Student: An arginine on a helix of the target, an ANR family transcriptional regulator from Pasteurellaceae, meets two glutamates of an antibody Fv.

The target sequence is: MNDELAAISASYAQHNRYQHYAEKAVEAERKGNYKEAQDHWEVAKLSAKKTANRDWAEQRAEFCKRMHNKPF

The starting Fv is: VH: QVQLVQSGAEVKKPGASVKVSCKASGYTFTDYFIEWVRQAPRQGLEWMGEILPKNGLTRLNQKFKDRVTMTRDTSTSTVYMELSSLRSEDTAVYYCARTDRLFALDYWGQGTLVTVSS VL: DIVMTQTPLSLSVTPGQPASISCRSSQSLVDSDGDTYLYWYLHKPGQPPQLLIYEASNRASGVPDRFSGSGSGTDFTLKISRVEAEDVGVYYCMQTLKHPITFGGGTKVEIK

Here is the predicted structure of the unmutated complex.
């Protein structure tokens, strides 16, 4: 149990720049700060090497943009 | 063809501020991070922070966070780095550099010498 | 902060002979996806730093094939198979895995 938690923590500590900005974006979304979330997703998108991460960040940025600009 | 052209050398007194500009050309300015890196005499390279021109979001080296401001002007494709409360140890060549999609600093400005002396 | 340690601090090399520069990081530079965030630069006085190697082992465009990078995890090496006069300068390793971006202390290469 403790060894597995330590391994998870060590793996988590190796987060790259994409992961850092994505986490900031998620945190902002949870708080309802959709402009801040959009801005961090845009940075995360440009920090992504993998296509899947880039596409995800783009989708989230567009979602946050709509939430910020609308909802009405 | 990618080019980063920086403002000229500056001489400042302790306690003053300096603002260095970096004008980009030859690529889509808003799509690439710009990093600021400095080198003091006979010392290595030191990262100061980065800005994404698209939205102005920055990440600063905690060493400088209270003294450095990074901004951009998308209409002129220019980023700025301002360092306040200058000390003699801030004497250095300041570089701007572009971060590519593979996170290399692939293109660098020519450097701006900032000299802080009494 | 990830500390980057380069050895040696300087090399004096006879033209045409090989050179080898070591860079060690205080943490693994490999992310959860298996990508490596280690880069090599050459800095000549009066010029900005020049990218030589990206992602530990890939030569940047226009860089001669006498330059090669290798290594993984925390231990990395830059090799110059035959040093030429134009290779003189200070070599730096750099990591961009985590902020702050950090550089090695530099290795000065000069011709003997």

How should I read its mutants?

Tutor: That arginine is R17, paired with heavy-chain E35 and E50. Numbering is sequential along each chain, and residues given without a chain are the target's. All structures and effects here are model predictions, untested by experiment. Each mutant is compared with the working design, the best so far.

Student: Take heavy-chain F33M and N55S with light-chain V30L and D31T. The old heavy-chain residues contact V43 and D39 respectively, while the light-chain pair hardly reaches the target.

Tutor: It is predicted to bind worse, so the start stays. No reliable pose emerges, so lost packing and hydrogen bonding are only a guess at the cause.

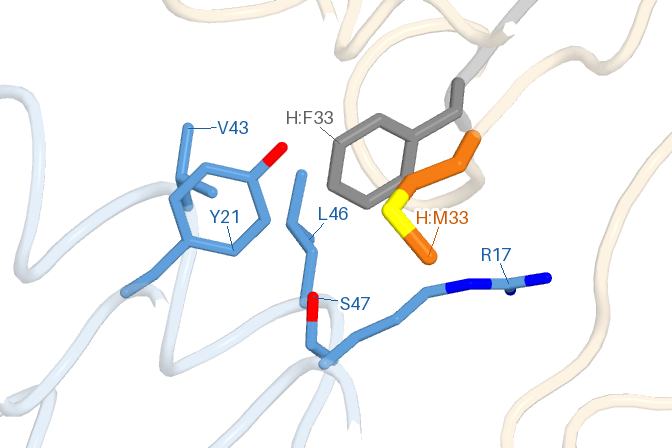
Heavy-chain F33M near V43 and L46, with the old side chain gray, the new one orange and target residues blue. Here and below, any dashes link polar atoms that lie close in one sampled model; only those that persist from model to model count as bonds in the text.

Student: What about light-chain S28Y, Y37E and H99W? The serine has no steady partner, the tyrosine lies against K49, and the histidine against R17.

Tutor: Predicted affinity rises, and all three are kept. The glutamate forms a salt bridge with K49, the tryptophan covers R17, H20 and Y21, and the new tyrosine stays free. Charge pairing and a broader ring are both plausible contributors.

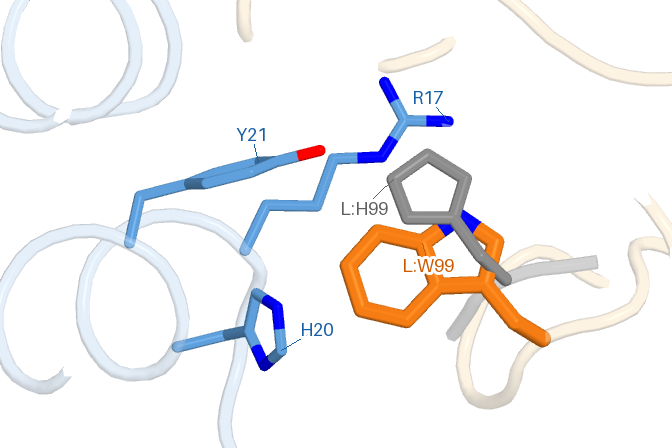
Light-chain H99W beside R17, H20 and Y21.

Student: And heavy-chain F33Q, R59Q and R101Q with light-chain S32R? In order, the old residues contact V43 and L46; H20; S47 and A48, near R54; and Q19.

Tutor: A predicted gain makes this the working design. The glutamines only graze the target, while the new arginine rests on Q19. Relief of repulsion from R54 might help, but the contacts do not clearly explain the gain.

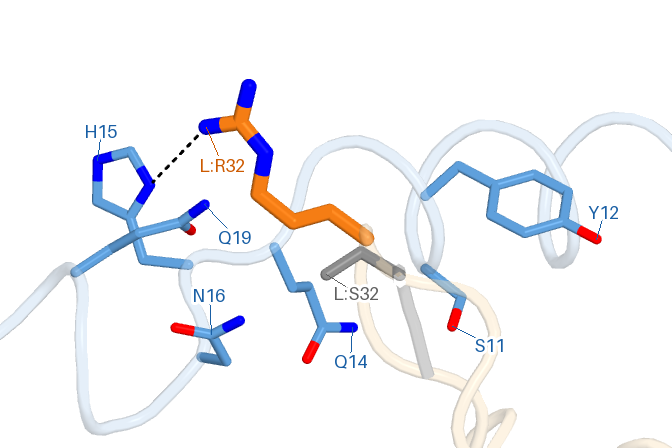
Light-chain S32R near Q14, N16 and Q19.

Student: Heavy-chain Q101Y comes with light-chain T96M. The glutamine skims L46, K49 and R54, and the threonine just reaches R17. What follows?

Tutor: The pair is predicted to improve binding and carries forward. The tyrosine remains loosely engaged, but the methionine packs against R17. Its longer, flexible side chain may fill space beside the arginine, though neither replacement is tried alone.

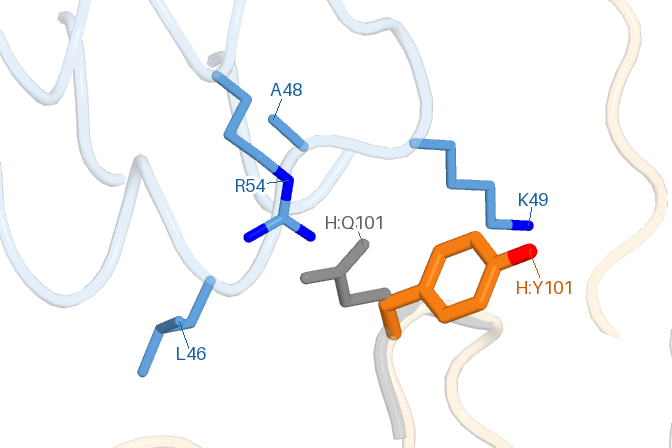
Heavy-chain Q101Y near L46, K49 and R54.

Student: Consider heavy-chain Q59R and light-chain W99H. The glutamine brushes H20 and Y21, and the tryptophan covers both plus R17.

Tutor: Predicted affinity falls, so neither is kept. The arginine hydrogen-bonds to H20 and the histidine to R17, but these bonds apparently cannot make up for the tryptophan's broad packing.

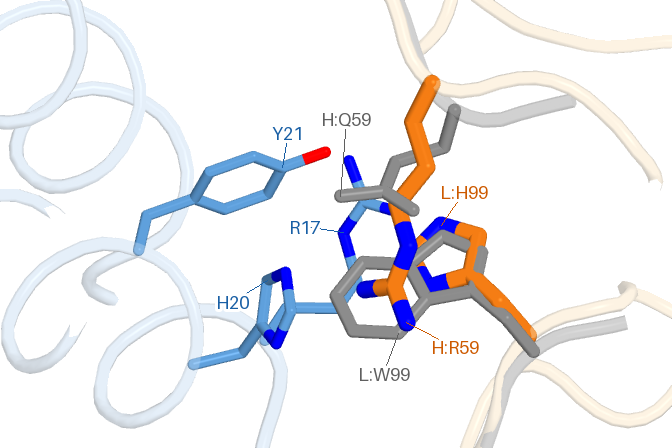
Light-chain W99H and heavy-chain Q59R beside R17, H20 and Y21.

Student: How do heavy-chain L57V, T99F and Y101R fare? The leucine sits on H40 and V43, the threonine has no stable contact, and the tyrosine skims L46, K49 and R54.

Tutor: This mutant is predicted to bind better and becomes the working design. The valine fits against D39, H40 and V43. In CDR-H3, the phenylalanine meets R17, and the arginine lies on S47 and R54 despite the like charge. Heavy-chain Q33 also gains hydrogen bonds to R17 and Y21. Aromatic rings suit arginine's flat charged group, so better enclosure of R17 is a likely contributor.

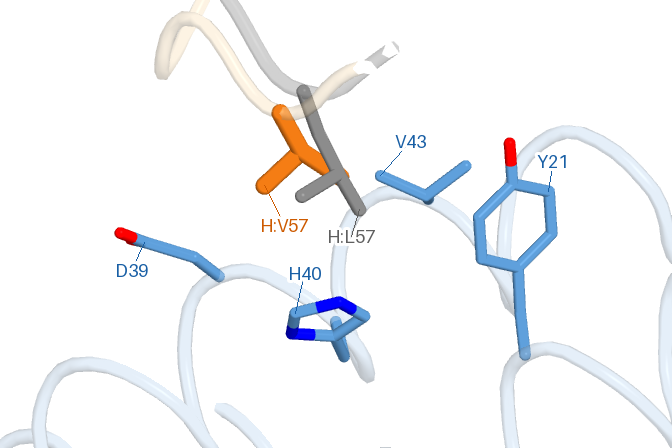
Heavy-chain L57V beside D39, H40 and V43.

Student: What of heavy-chain K54R and Q59Y with light-chain Y39D? The lysine rests on E42, the glutamine grazes Y21 and K24, and the tyrosine grazes K49.

Tutor: They bring a large predicted loss and are dropped. The new tyrosine packs widely, including on H40 and V43, but heavy-chain V57 loses those partners, suggesting competition for space. The arginine scarcely reaches E42, and the aspartate finds no partner.

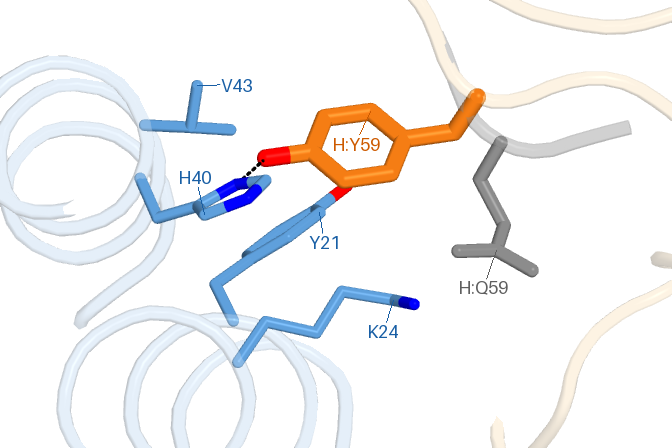
Heavy-chain Q59Y among Y21, K24, H40 and V43.

Student: Suppose heavy-chain Q33F and V57I join light-chain R32D and W99F. The glutamine bonds to R17 and Y21, and the valine contacts D39, H40 and V43. The arginine meets Q19, and the tryptophan H20, Y21 and K24.

Tutor: That is predicted to bind far worse. The aspartate adds hydrogen bonds around Q14 and the other three still pack, but the glutamine's bonds vanish, as does the bridge from heavy-chain E35 to R17. Losing polar partners for R17 may be the cost.

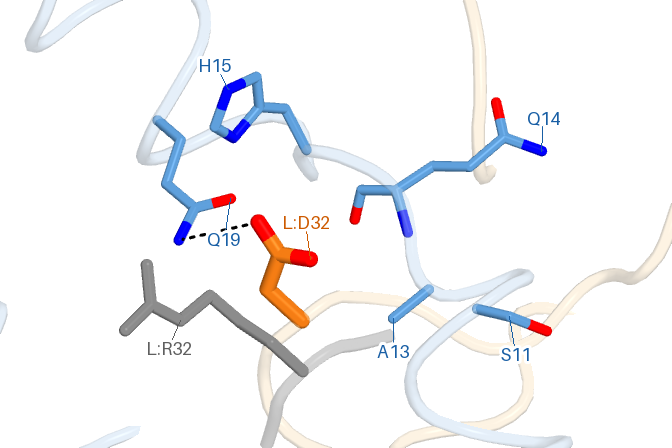
Light-chain R32D near Q14, H15 and Q19.

Student: And heavy-chain F99S and R101K, replacing the ring on R17 and the arginine on S47 and R54?

Tutor: They are predicted to impair binding. The serine hydrogen-bonds to R17, and the lysine merely brushes K49. Both positions give up packing, so either could be responsible.

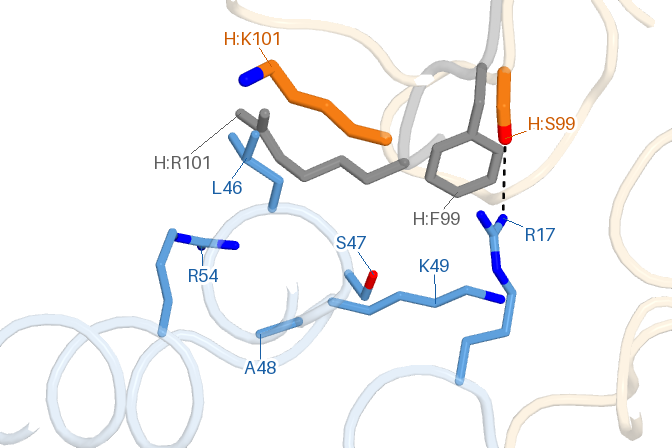
Heavy-chain R101K and F99S with R17, S47, K49 and R54.

Student: Take heavy-chain T30A, D31N, E50R and R101Y. The first two positions hardly engage, the glutamate holds R17 and Y21, and the arginine contacts S47 and R54.

Tutor: Predicted affinity falls sharply. The pose shifts, and none of the new residues keeps a steady contact. A positive charge replacing an acidic partner of R17 probably repels it.

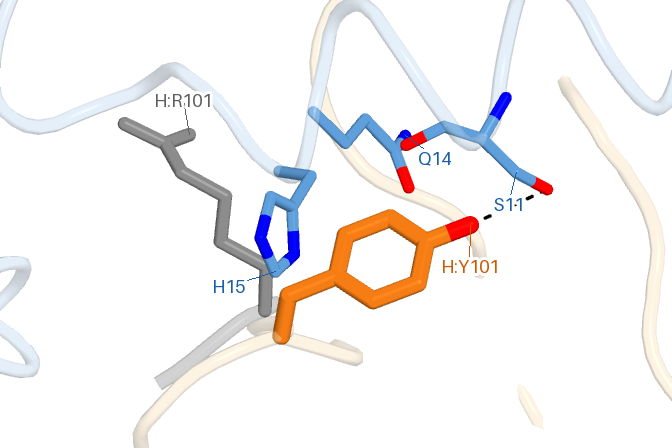
Heavy-chain R101Y, with the old binder laid onto the new pose and S11, Q14 and H15 drawn.

Student: What happens with heavy-chain Q59R and F99T plus light-chain Y28S? The glutamine skims Y21 and K24, the phenylalanine covers R17, and the tyrosine's backbone bonds to Q14.

Tutor: The result is a predicted loss. The arginine bonds to H20, but the threonine and serine are disengaged, and heavy-chain E35 loses its salt bridge. The ring may help hold R17 in place.

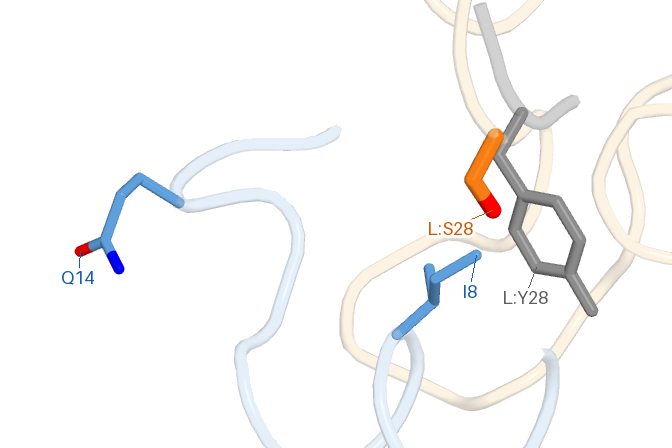
Light-chain Y28S near I8 and Q14.

Student: How about heavy-chain E35Y and V57Y with light-chain V30I? Beforehand, these positions respectively bridge to R17, lie on D39, H40 and V43, and graze Q14.

Tutor: It is predicted to bind worse. The tyrosines hydrogen-bond to R17 and H40, and the isoleucine reaches S11 and Y12. However, heavy-chain Q33 loses its bonds, and a neutral hydroxyl is probably a poor substitute for the glutamate's charge.

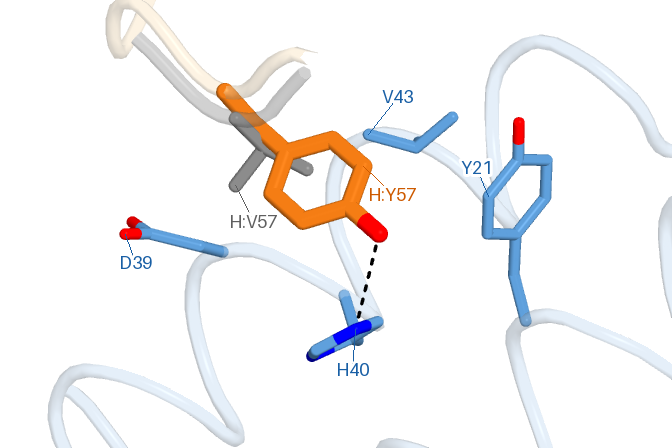
Heavy-chain V57Y among Y21, D39, H40 and V43.

Student: Light-chain R32F and D35Y replace an arginine on Q19 and an aspartate just reaching K49. What do they do?

Tutor: Predicted affinity is about the same, so the working design stays. The phenylalanine makes a backbone hydrogen bond with Q14, and the tyrosine lies along K49 and K50. These CDR-L1 contacts seem to be an even trade.

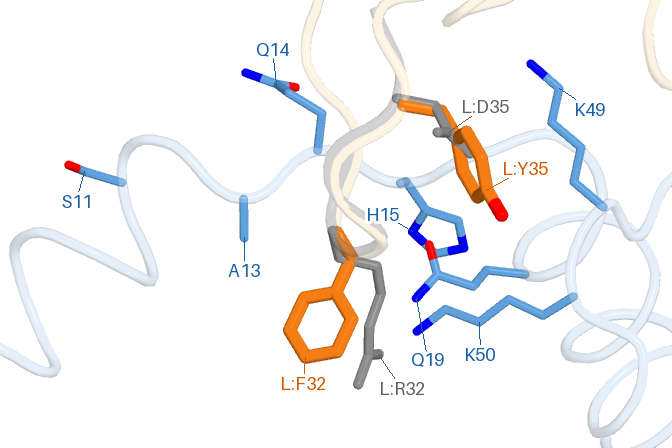
Light-chain R32F and D35Y with Q14, Q19, K49 and K50.

Student: And light-chain V30Y, R32H and K98F? The valine and lysine brush Q14, while the arginine rests on Q19.

Tutor: Predicted binding is essentially unchanged, and none is kept. The tyrosine reaches S11 and Y12, the histidine retains Q19, and the phenylalanine covers Q14. Extra contact along this edge appears to add little.

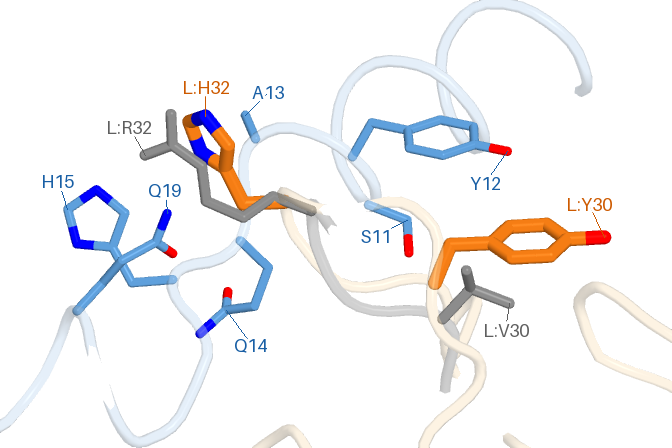
Light-chain R32H and V30Y near S11, Y12 and Q19.

Student: Consider heavy-chain V57W with light-chain D33H, D35Q and W99L. The valine contacts D39, H40 and V43. One aspartate meets N16 and K50, the other skims K49, and the tryptophan covers H20, Y21 and K24.

Tutor: The predicted loss is large, with no dependable pose to inspect. Crowding at the valine's site and lost aromatic packing are possibilities only.

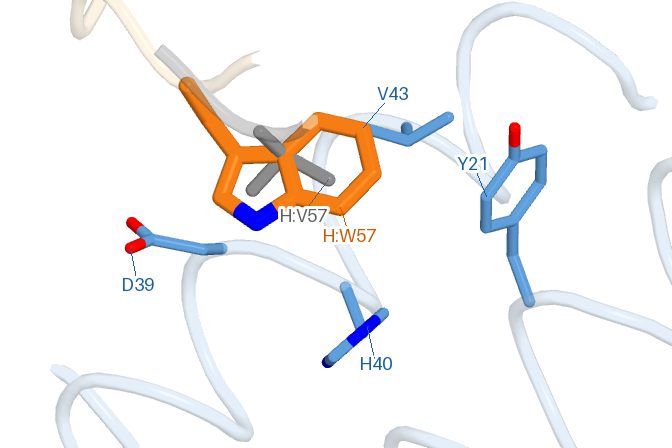
Heavy-chain V57W near Y21, D39, H40 and V43.

Student: What about heavy-chain F99T and light-chain R32S, whose old side chains lie on R17 and Q19?

Tutor: Predicted affinity falls. The serine bonds to A13 and N16, but the threonine makes no lasting contact, and heavy-chain E35 again loses R17. Since the light-chain position tolerates other residues, the missing ring is the likelier cause.

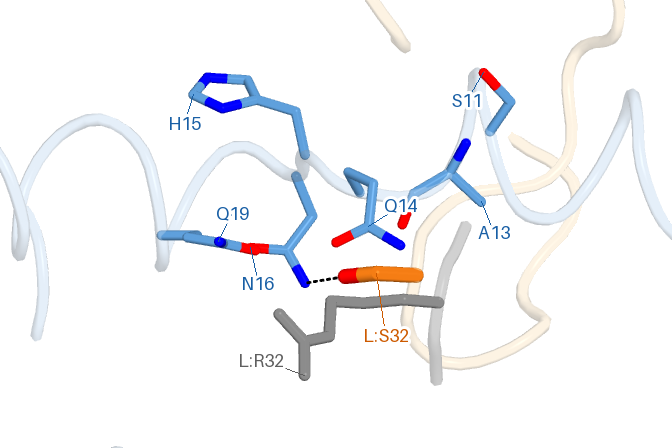
Light-chain R32S near A13, Q14, N16 and Q19.

Student: Take heavy-chain D31M and E50L with light-chain D31N and E37Q. In order, these acids graze L46, hold R17 and Y21, bond to N16, and pair with K49.

Tutor: They are predicted to impair binding greatly. The methionine settles on L46, but the other three make little or no contact. Losing salt bridges to both R17 and K49 probably outweighs that added packing.

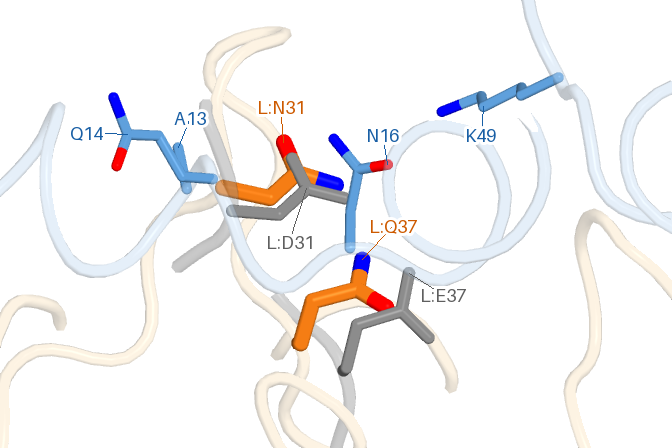
Light-chain D31N and E37Q with Q14, N16 and K49.

Student: Which design ranks highest overall?

Tutor: The working design completed by heavy-chain L57V, T99F and Y101R, which is predicted to bind far better than the start. Its net replacements are heavy-chain F33Q, L57V, R59Q and T99F, and light-chain S28Y, S32R, Y37E, T96M and H99W.

Its sequence is: VH: QVQLVQSGAEVKKPGASVKVSCKASGYTFTDYQIEWVRQAPRQGLEWMGEILPKNGVTQLNQKFKDRVTMTRDTSTSTVYMELSSLRSEDTAVYYCARFDRLFALDYWGQGTLVTVSS VL: DIVMTQTPLSLSVTPGQPASISCRSSQYLVDRDGDTELYWYLHKPGQPPQLLIYEASNRASGVPDRFSGSGSGTDFTLKISRVEAEDVGVYYCMQMLKWPITFGGGTKVEIK

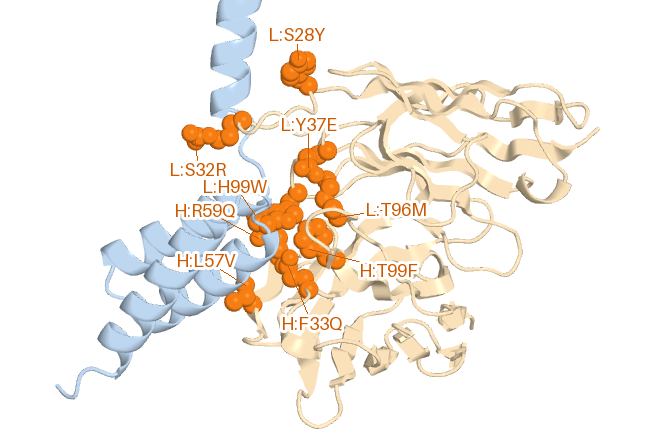
The whole complex, with the target pale blue, the binder pale orange and side chains that differ from the start as orange spheres.

Student: So what does this target want from a binder?

Tutor: The replacements come in groups, so individual roles are inferred. The predictions favor surrounding R17 with acids at heavy-chain 35 and 50, a hydrogen-bonding glutamine at heavy-chain 33, an aromatic ring at heavy-chain 99 and methionine at light-chain 96. They also favor acids at light-chain 37 and 55 for K49, tryptophan at light-chain 99 across H20, Y21 and K24, and a compact hydrophobic residue at heavy-chain 57 against D39, H40 and V43. Light-chain 32 is more permissive.

They disfavor neutralizing or reversing the charges facing R17 and K49, shrinking the ring at position 99 of either chain, and crowding H40 and V43 with bulky residues. Extra hydrogen bonds at the edge are not predicted to repay losses around R17.